Interviewer: The target is a bacterial DUF3168 domain-containing protein. Its site consists of strands and adjoining loops, with a mix of hydrophobic, polar and charged residues.

The target sequence is: MIDILNVIYTTLSKNDIIHTTCEERIKYYDFPGTGDSTKTFLLIIPLDVPIPTNFSSNESRMEDFLVQIDVQSNDRLIVKKIQDEVRKEMKQIGFGQLAGGLDEYFPETGRFVDARKYNGLPYKLYQ

The starting minibinder, 65 residues long, is: SLPAFLRILEEMADAGEPAPTLETFLARFINRPPGNPLTEEERREAIEAVREVLRRQIAREKAAQ

In silico complex, binder last:
């Protein structure tokens, strides 16, 4: 069993810009209440339970993995830079960005929220 | 669905969920797998609903000071 979330986490954590900016604030699912949410953080959020996508083929055990990468910050340019680095890293591990997403500013809190969706097949991570 | 999203959003707001959690919930709703994607109107309604909750929380905090 491949731990896809850990592969994504490790890949993003090794990127110098992401690591310098987010530090330890790269989390799964939700940002913890004990963390400093006033700083830039990044969330790795699976959007579906992995399911077979090729049940009509010899590779019926292949699974599409759908994940959201959510970046929040008080700084618009930092959010854009981080998500650009994320897109490059995700592509290298076989995840492509899907259309849609959330890219909004919330004046009520002064936070920029950029949440993008990615899709990939985990076995491609061993190419 | 949008009605279900709005109902849960109000429950989270009533429970005192912090702003980042509400914004993340919105992002998950917006980014749900396709099958029946949101219209532009539904998308705007979801975003505005979160903004309204945030405004109410901030106003409540100011009134308590």
């Amino acid at each position: 069993m491949i731990d896809i979330l850990n592969v994504i986490y490790t890949t993003l954590s090794k990127n110098d810009i992401i690591h310098t900016t987010c530090e330890e604030r790269i989390k799964y699912y939700d940002f913890p209440g004990t963390g400093d949410s006033t700083k830039t953080f990044l969330l790795i959020i699976p959007l579906d339970v992995p399911i077979p996508t090729n049940f009509s083929s010899n590779e019926s055990r292949m699974e599409d993995f759908l994940v959201q990468i959510d970046v929040q910050s008080n700084d618009r340019l930092i959010v854009k830079k981080i998500q650009d680095e994320v897109r490059k890293e995700m592509k290298q591990i076989g995840f492509g960005q899907l259309a849609g997403g959330l890219d909004e500013y919330f004046p009520e809190t002064g936070r920029f929220v950029d949440a993008r969706k990615y899709n990939g097949l985990p076995y491609k991570l061993y190419q | 669905s949008l009605p279900a999203f709005l109902r849960i959003l109000e429950e989270m707001a009533d429970a005192g969920e912090p702003a980042p959690t509400l914004e993340t919930f919105l992002a998950r709703f917006i980014n749900r797998p396709p099958g029946n994607p949101l219209t532009e109107e539904e998308r705007r309604e979801a975003i505005e609903a979160v903004r309204e909750v945030l405004r109410r929380q901030i106003a409540r905090e100011k009134a308590a000071q």

How are its variants judged?

Designer: All structures and changes in binding are computed predictions, not measurements. Each step makes replacements in the best design so far and is compared with it.

Interviewer: The first step is E23F/T24S/N31E, in the binder's second helix. What do the original residues touch, and what happens?

Designer: Glu23 rests against target Phe106 and Val113 and hydrogen-bonds to Thr109. Thr24 meets target Leu43, Asp70 and Gln72. Asn31 lies against target Lys117 and hydrogen-bonds to Gln68 and the backbone of Gly101 and Ala115. The variant is a poorer predicted binder. Phe23 adds target Gln72 and Arg111, but Ser24 keeps only Asp70, and Glu31 loses the Gln68 and Ala115 bonds. This step cannot separate their effects.

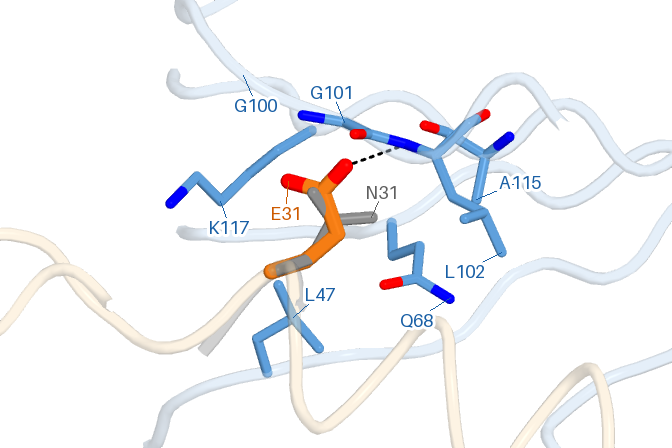
N31E near target Gln68, Gly101, Ala115 and Lys117, with the old side chain gray, the new one orange and target residues blue. In every panel, a dashed line is a polar contact in that particular model; the discussion ignores those that don't recur across predictions.

Interviewer: What about I30S, in the same helix?

Designer: Ile30 sits against target Gly101 and Leu102. With serine, the design is expected to be a far weaker binder. It cannot be placed reliably on the target, so its contacts are unknown. A small polar side chain probably removes hydrophobic support for the interface or the binder's own fold.

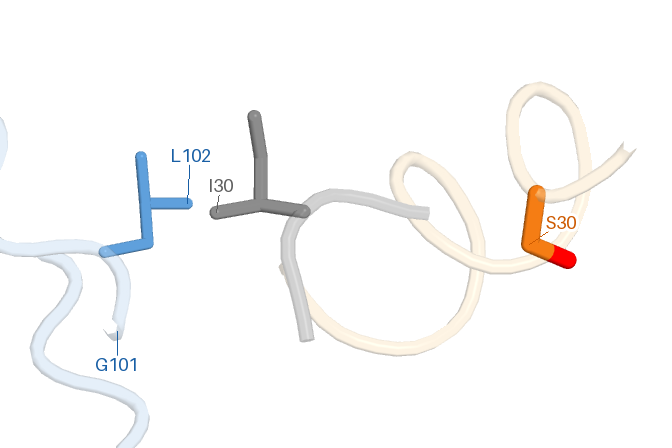
I30S laid onto the earlier design's pose, beside target Gly101 and Leu102.

Interviewer: How does P20H fare?

Designer: Pro20, early in the second helix, touches target Phe41. The variant outperforms in silico and becomes the best design so far. His20 keeps that contact, reaches target Phe31 and Ser37, and hydrogen-bonds to the Phe31 backbone. Its larger, polar ring likely covers this aromatic patch more fully.

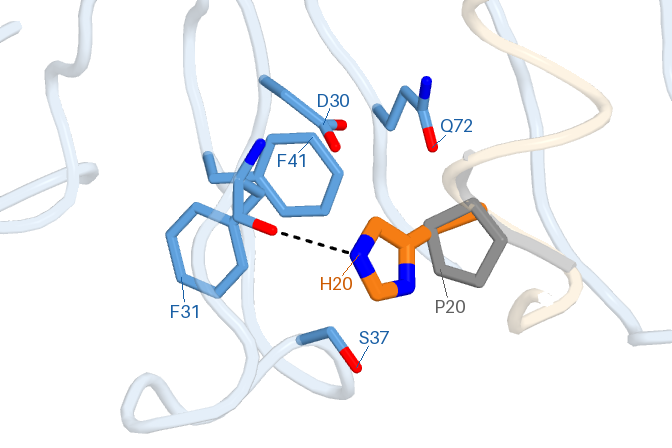
P20H with target Phe31, Ser37 and Phe41.

Interviewer: And N31Y?

Designer: Asn31 holds its hydrogen bonds to target Gln68, Gly101 and Ala115. Tyrosine makes a much poorer predicted binder. The ring lies along target Gly100, Gly101 and Ala115 through Lys117, bonding to the Lys117 backbone, but the original bonds vanish and binder Ile30 leaves target Leu102. Extra surface apparently cannot replace well-placed polar contacts.

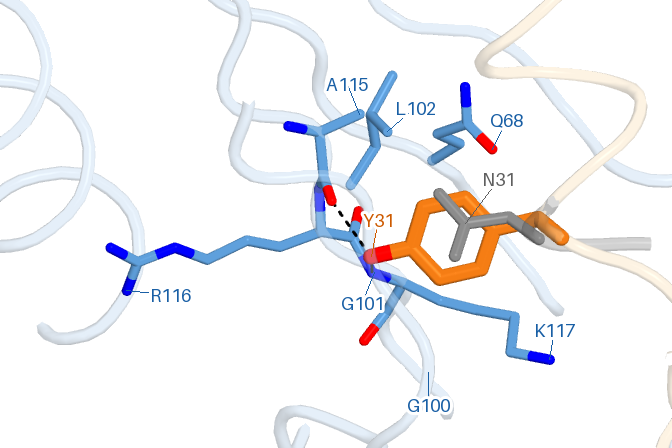
N31Y among target Gln68, Gly101, Ala115 and Lys117.

Interviewer: What comes of R28M/I30V/R32D?

Designer: Arg28 leans on target Ile45 and Ile30 on target Leu102, while Arg32, in the following binder loop, grazes target Lys117. Predicted binding is about the same, and the replacements are not kept. Met28 still meets Ile45. Val30 loses Leu102, but binder Ala27 picks it up. Asp32 reaches target Leu47 and bonds to the Asp48 backbone, close to that residue's like charge. Gains and losses may cancel.

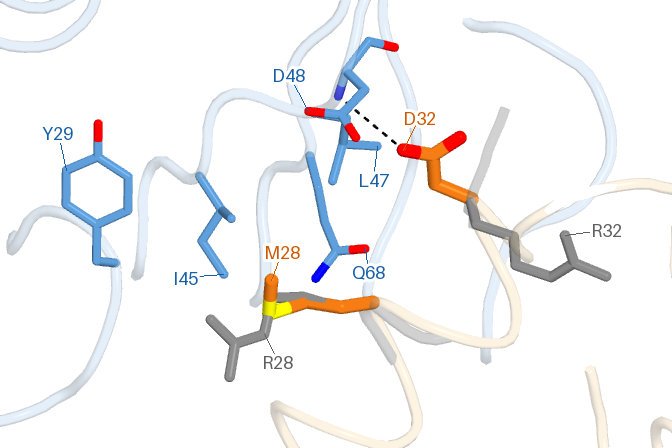
R28M and R32D near target Ile45, Leu47 and Asp48.

Interviewer: What does L26E do?

Designer: Leu26, in the second helix, nestles against target Leu102 and Phe106. The variant underperforms in silico. Glu26 only skims both, probably because a carboxylate prefers water to these hydrophobic neighbors. A new salt bridge between binder Glu23 and target Arg111 does not make up the difference.

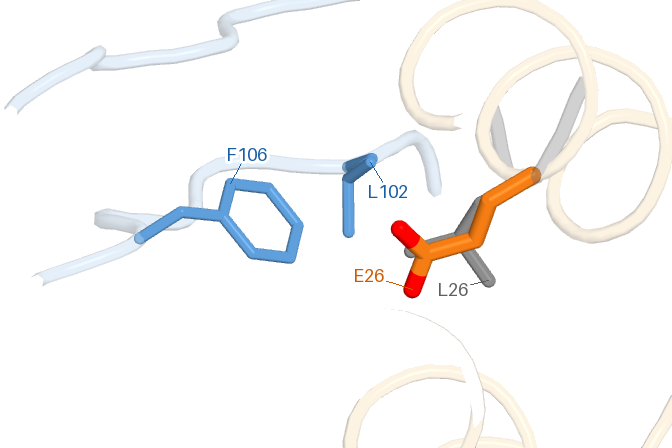
L26E beside target Leu102 and Phe106.

Interviewer: And R51H, in the third helix?

Designer: Arg51 forms a salt bridge with target Glu104, bonds to the Tyr105 backbone and lies against Phe106 and Glu108. The histidine variant is expected to be a stronger binder and is carried forward. His51 hydrogen-bonds to both glutamates while staying against Phe106 and Glu108. A compact ring may fit this acidic stretch well enough to outweigh the lost salt bridge.

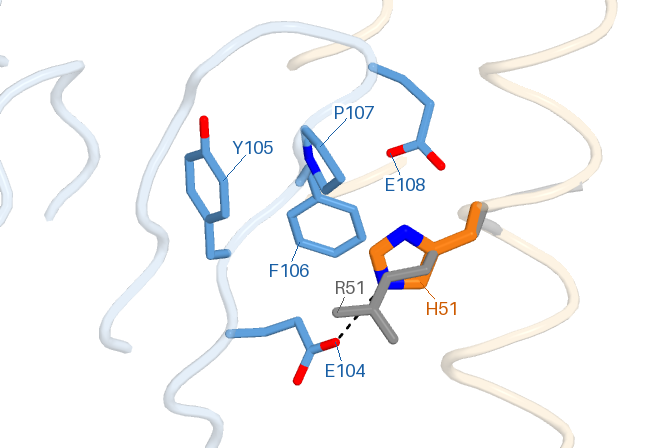
R51H with target Glu104, Tyr105, Phe106 and Glu108.

Interviewer: How about A27K/I47V/I58V?

Designer: Ala27 lightly brushes target Gln68, Asp70, Leu102 and Ala115. In the binder's third helix, Ile47 meets target Leu102 and Glu104, and Ile58 meets target Glu108. This is a far poorer predicted binder, with no dependable bound arrangement. Lysine may be too long for the space, though the shortened isoleucines could also contribute.

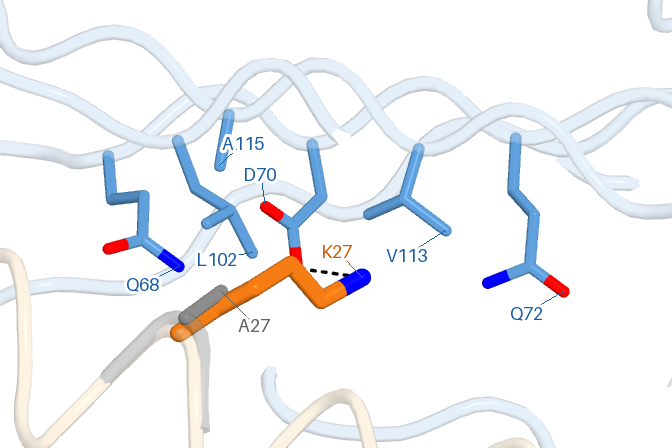
A27K among target Gln68, Asp70, Leu102 and Ala115.

Interviewer: What happens with I8T/T21S/E23F?

Designer: Ile8, in the first helix, has no lasting contact with the target. Thr21 bonds to target Asp30, and Glu23 meets target Phe106, Thr109 and Val113. The result is a better predicted binder, so all three replacements stay. Neither Thr8 nor Ser21 steadily engages the target, whereas Phe23 settles among target Gln72, Phe106, Thr109, Arg111 and Val113. Binder His20 trades its bond to target Phe31 for one from its own backbone to target Gln72. The phenyl ring's broad contact is a plausible cause, but it is not isolated.

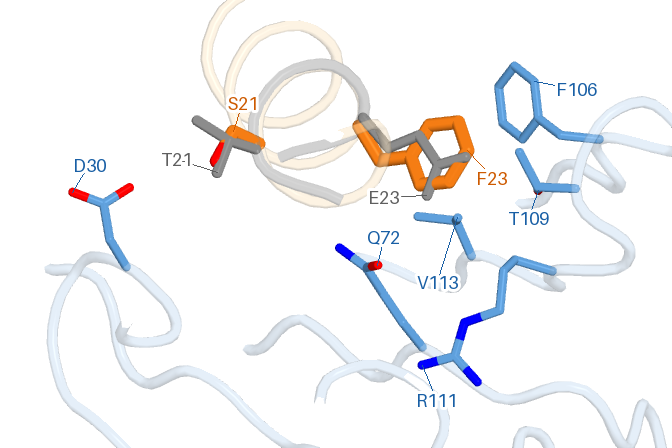
E23F and T21S with target Asp30, Gln72, Phe106 and Arg111.

Interviewer: And S1G/F23R/Q57G?

Designer: Of these binder residues, only Phe23 consistently touches the target, in the patch just described. The combination underperforms in silico. Arg23 bonds to target Gln72 and Thr109 but brings a positive charge near target Arg111, and binder His20 loses its Gln72 bond. Repulsion could be responsible, as could glycine loosening the third helix.

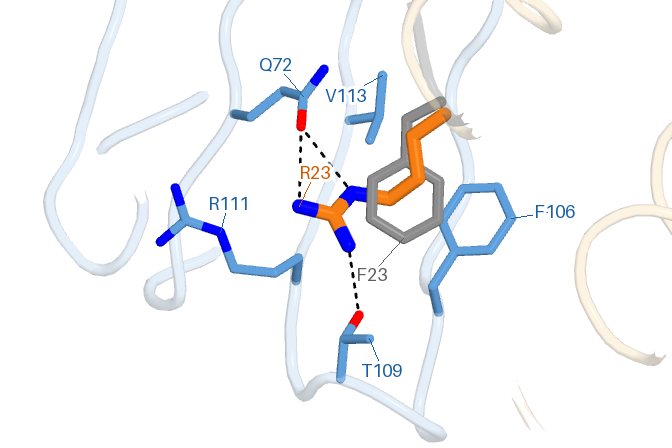
F23R near target Gln72, Phe106, Thr109 and Arg111.

Interviewer: Where does F23M/T24Q/H51R lead?

Designer: Phe23 occupies that same patch, Thr24 meets target Leu43 and Gln72, and His51 links target Glu104 and Glu108. The variant is expected to be a weaker binder. Met23 and Gln24 both lose Gln72, although Gln24 bonds to the backbone of target Phe31, and Arg51 resumes its former contacts. Undoing the favorable R51H likely explains part of the decline.

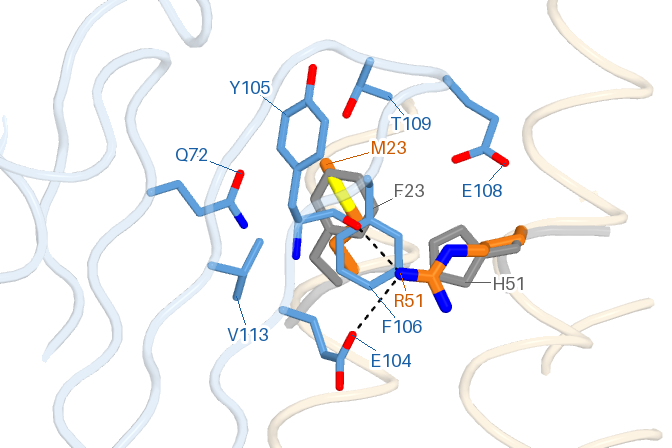
F23M and H51R with target Gln72, Glu104, Phe106 and Glu108.

Interviewer: What about F23N/A27L/N31D?

Designer: Phe23 spans its patch, Ala27 sits just off target Asp70 and Leu102, and Asn31 bonds to target Gln68, Gly101, Ala115 and, through its own backbone, Lys117. This variant underperforms severely in silico. Asn23 retains only target Phe106. Leu27 presses on target Asp70, Leu102 and Ala115, while Asp31 gains a Lys117 salt bridge but loses Ala115. Binder Thr24 switches from target Leu43 and Gln72 to Asp30, suggesting a displaced helix, though no single replacement can be blamed.

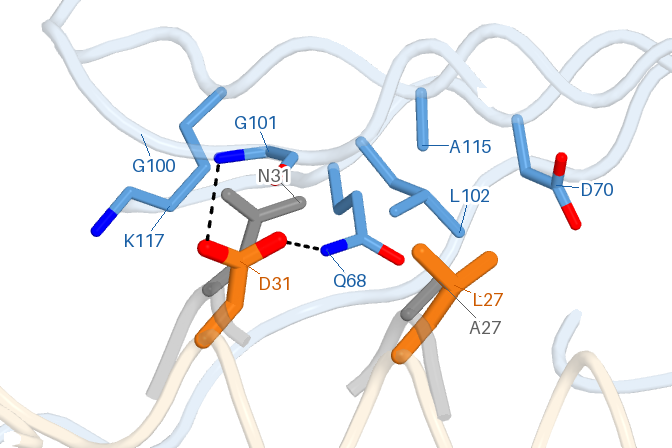
N31D and A27L among target Gln68, Asp70, Leu102, Ala115 and Lys117.

Interviewer: How does H20Y/F23Y/N31E turn out?

Designer: His20 covers target Phe31, Ser37 and Phe41, while Phe23 and Asn31 have the partners just given. It is a poorer predicted binder. Both tyrosines largely preserve their predecessors' contacts. Glu31 forms a salt bridge with target Lys117 but gives up hydrogen bonds to Gln68 and Ala115, making it a suspect.

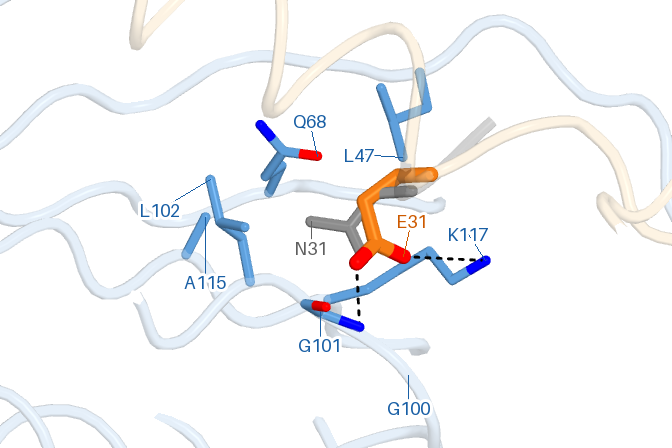
N31E near target Gln68, Gly101, Ala115 and Lys117.

Interviewer: And R32A?

Designer: Arg32 makes only glancing contact with target Lys117. The variant performs about equally in silico and is not adopted. Ala32 is just as peripheral, so this side chain seems to matter little, even though binder Asn31 loses its Lys117 bond and binder Pro33 leaves target Leu66.

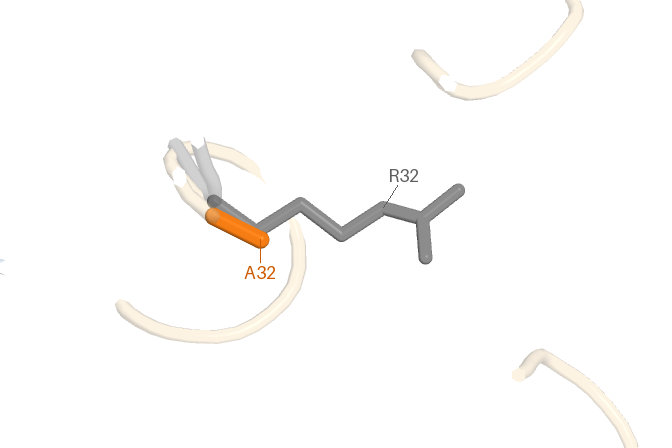
R32A, with no target residue near enough to draw.

Interviewer: What is the effect of A19L?

Designer: Ala19, in the second helix, just reaches target Thr109. With leucine, the design is expected to be a weaker binder. Leu19 gains no firmer contact. The Lys117 bond passes from binder Asn31 to Arg32, and binder Pro33 leaves target Leu66. Similar losses are tolerated with R32A, so the contacts do not explain this result.

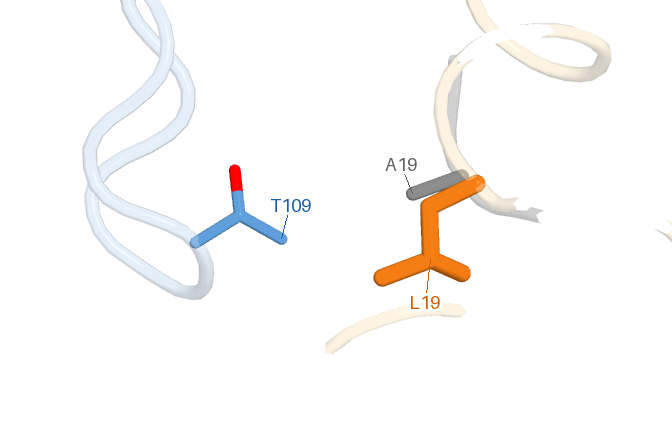
A19L beside target Thr109.

Interviewer: How about N31R?

Designer: Asn31 bonds to target Gln68, Gly101, Ala115 and Lys117. Arginine gives a much poorer predicted binder. It touches Gln68, Gly101 and Lys117 without any of those bonds. Binder Thr24, Arg28 and Pro33 also lose target Gln72, Ile45 and Leu66, respectively, so its bulk probably disturbs the wider interface.

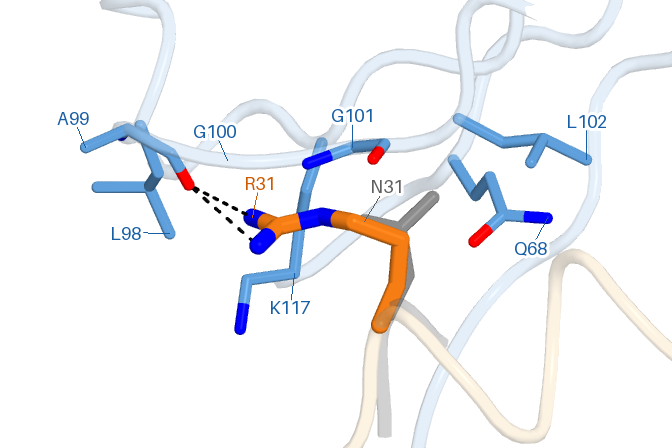
N31R with target Gln68, Gly100, Gly101 and Lys117.

Interviewer: And N31E by itself?

Designer: Asn31 starts with the same network, and the variant underperforms in silico. Glu31 keeps the bonds to target Gly101 and Lys117 but loses those to Gln68 and Ala115. It is longer and lacks asparagine's amide donor, which likely spoils the fit. It may therefore also burden the earlier combinations containing it.

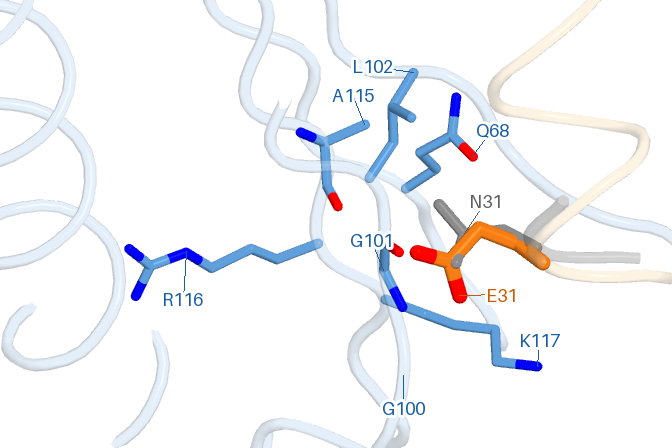
N31E among target Gln68, Gly101, Ala115 and Lys117.

Interviewer: What does R43Y do?

Designer: Binder Arg43, in the third helix, hydrogen-bonds to the backbone of target Gly101. The variant is a comparable predicted binder and is not kept. Tyr43 bonds to the same backbone, suggesting that a positive charge is unnecessary here.

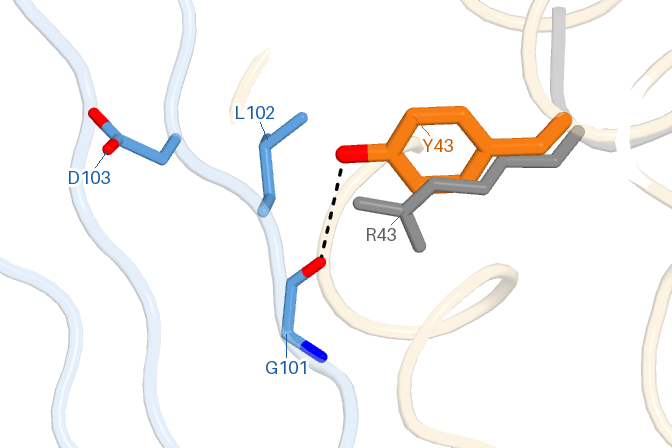
R43Y near target Gly101, Leu102 and Asp103.

Interviewer: Which design is best overall?

Designer: The one carrying I8T/P20H/T21S/E23F/R51H. It is expected to be a far stronger binder than the starting design, and its interface is modelled with confidence.

Its sequence is: SLPAFLRTLEEMADAGEPAHSLFTFLARFINRPPGNPLTEEERREAIEAVHEVLRRQIAREKAAQ

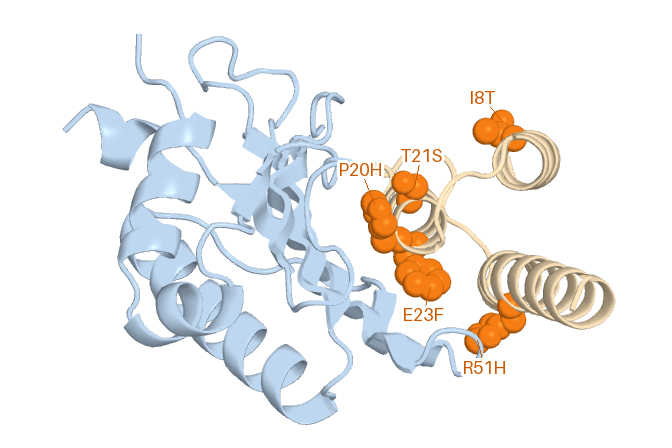
The whole final complex, with the target pale blue, the binder pale orange and side chains that differ from the start as orange spheres.

Interviewer: So what does this target want from a binder?

Designer: The predictions favor a second helix that combines hydrophobic contact with precise hydrogen bonding. Binder position 31 prefers asparagine, whose short amide suits target Gln68 and the nearby backbone. Position 20 favors histidine against target Phe31 and Phe41. Phenylalanine appears to suit position 23, beside target Phe106 and Val113, though it is only tested alongside other replacements. Positions 26 and 30 favor hydrophobic side chains near target Leu102. More tentatively, 24 should stay threonine and 27 small.

On the third helix, histidine is favored at 51, between target Glu104 and Glu108, while binder Ile47, Leu54, Arg55 and Ile58 line the same stretch. Positions 32 and 43 tolerate the changes tried. The predictions argue against tyrosine, arginine or glutamate at 31, glutamate at 26, serine at 30 and leucine at 19, and against assuming that an added salt bridge repays lost hydrogen bonds or hydrophobic contact.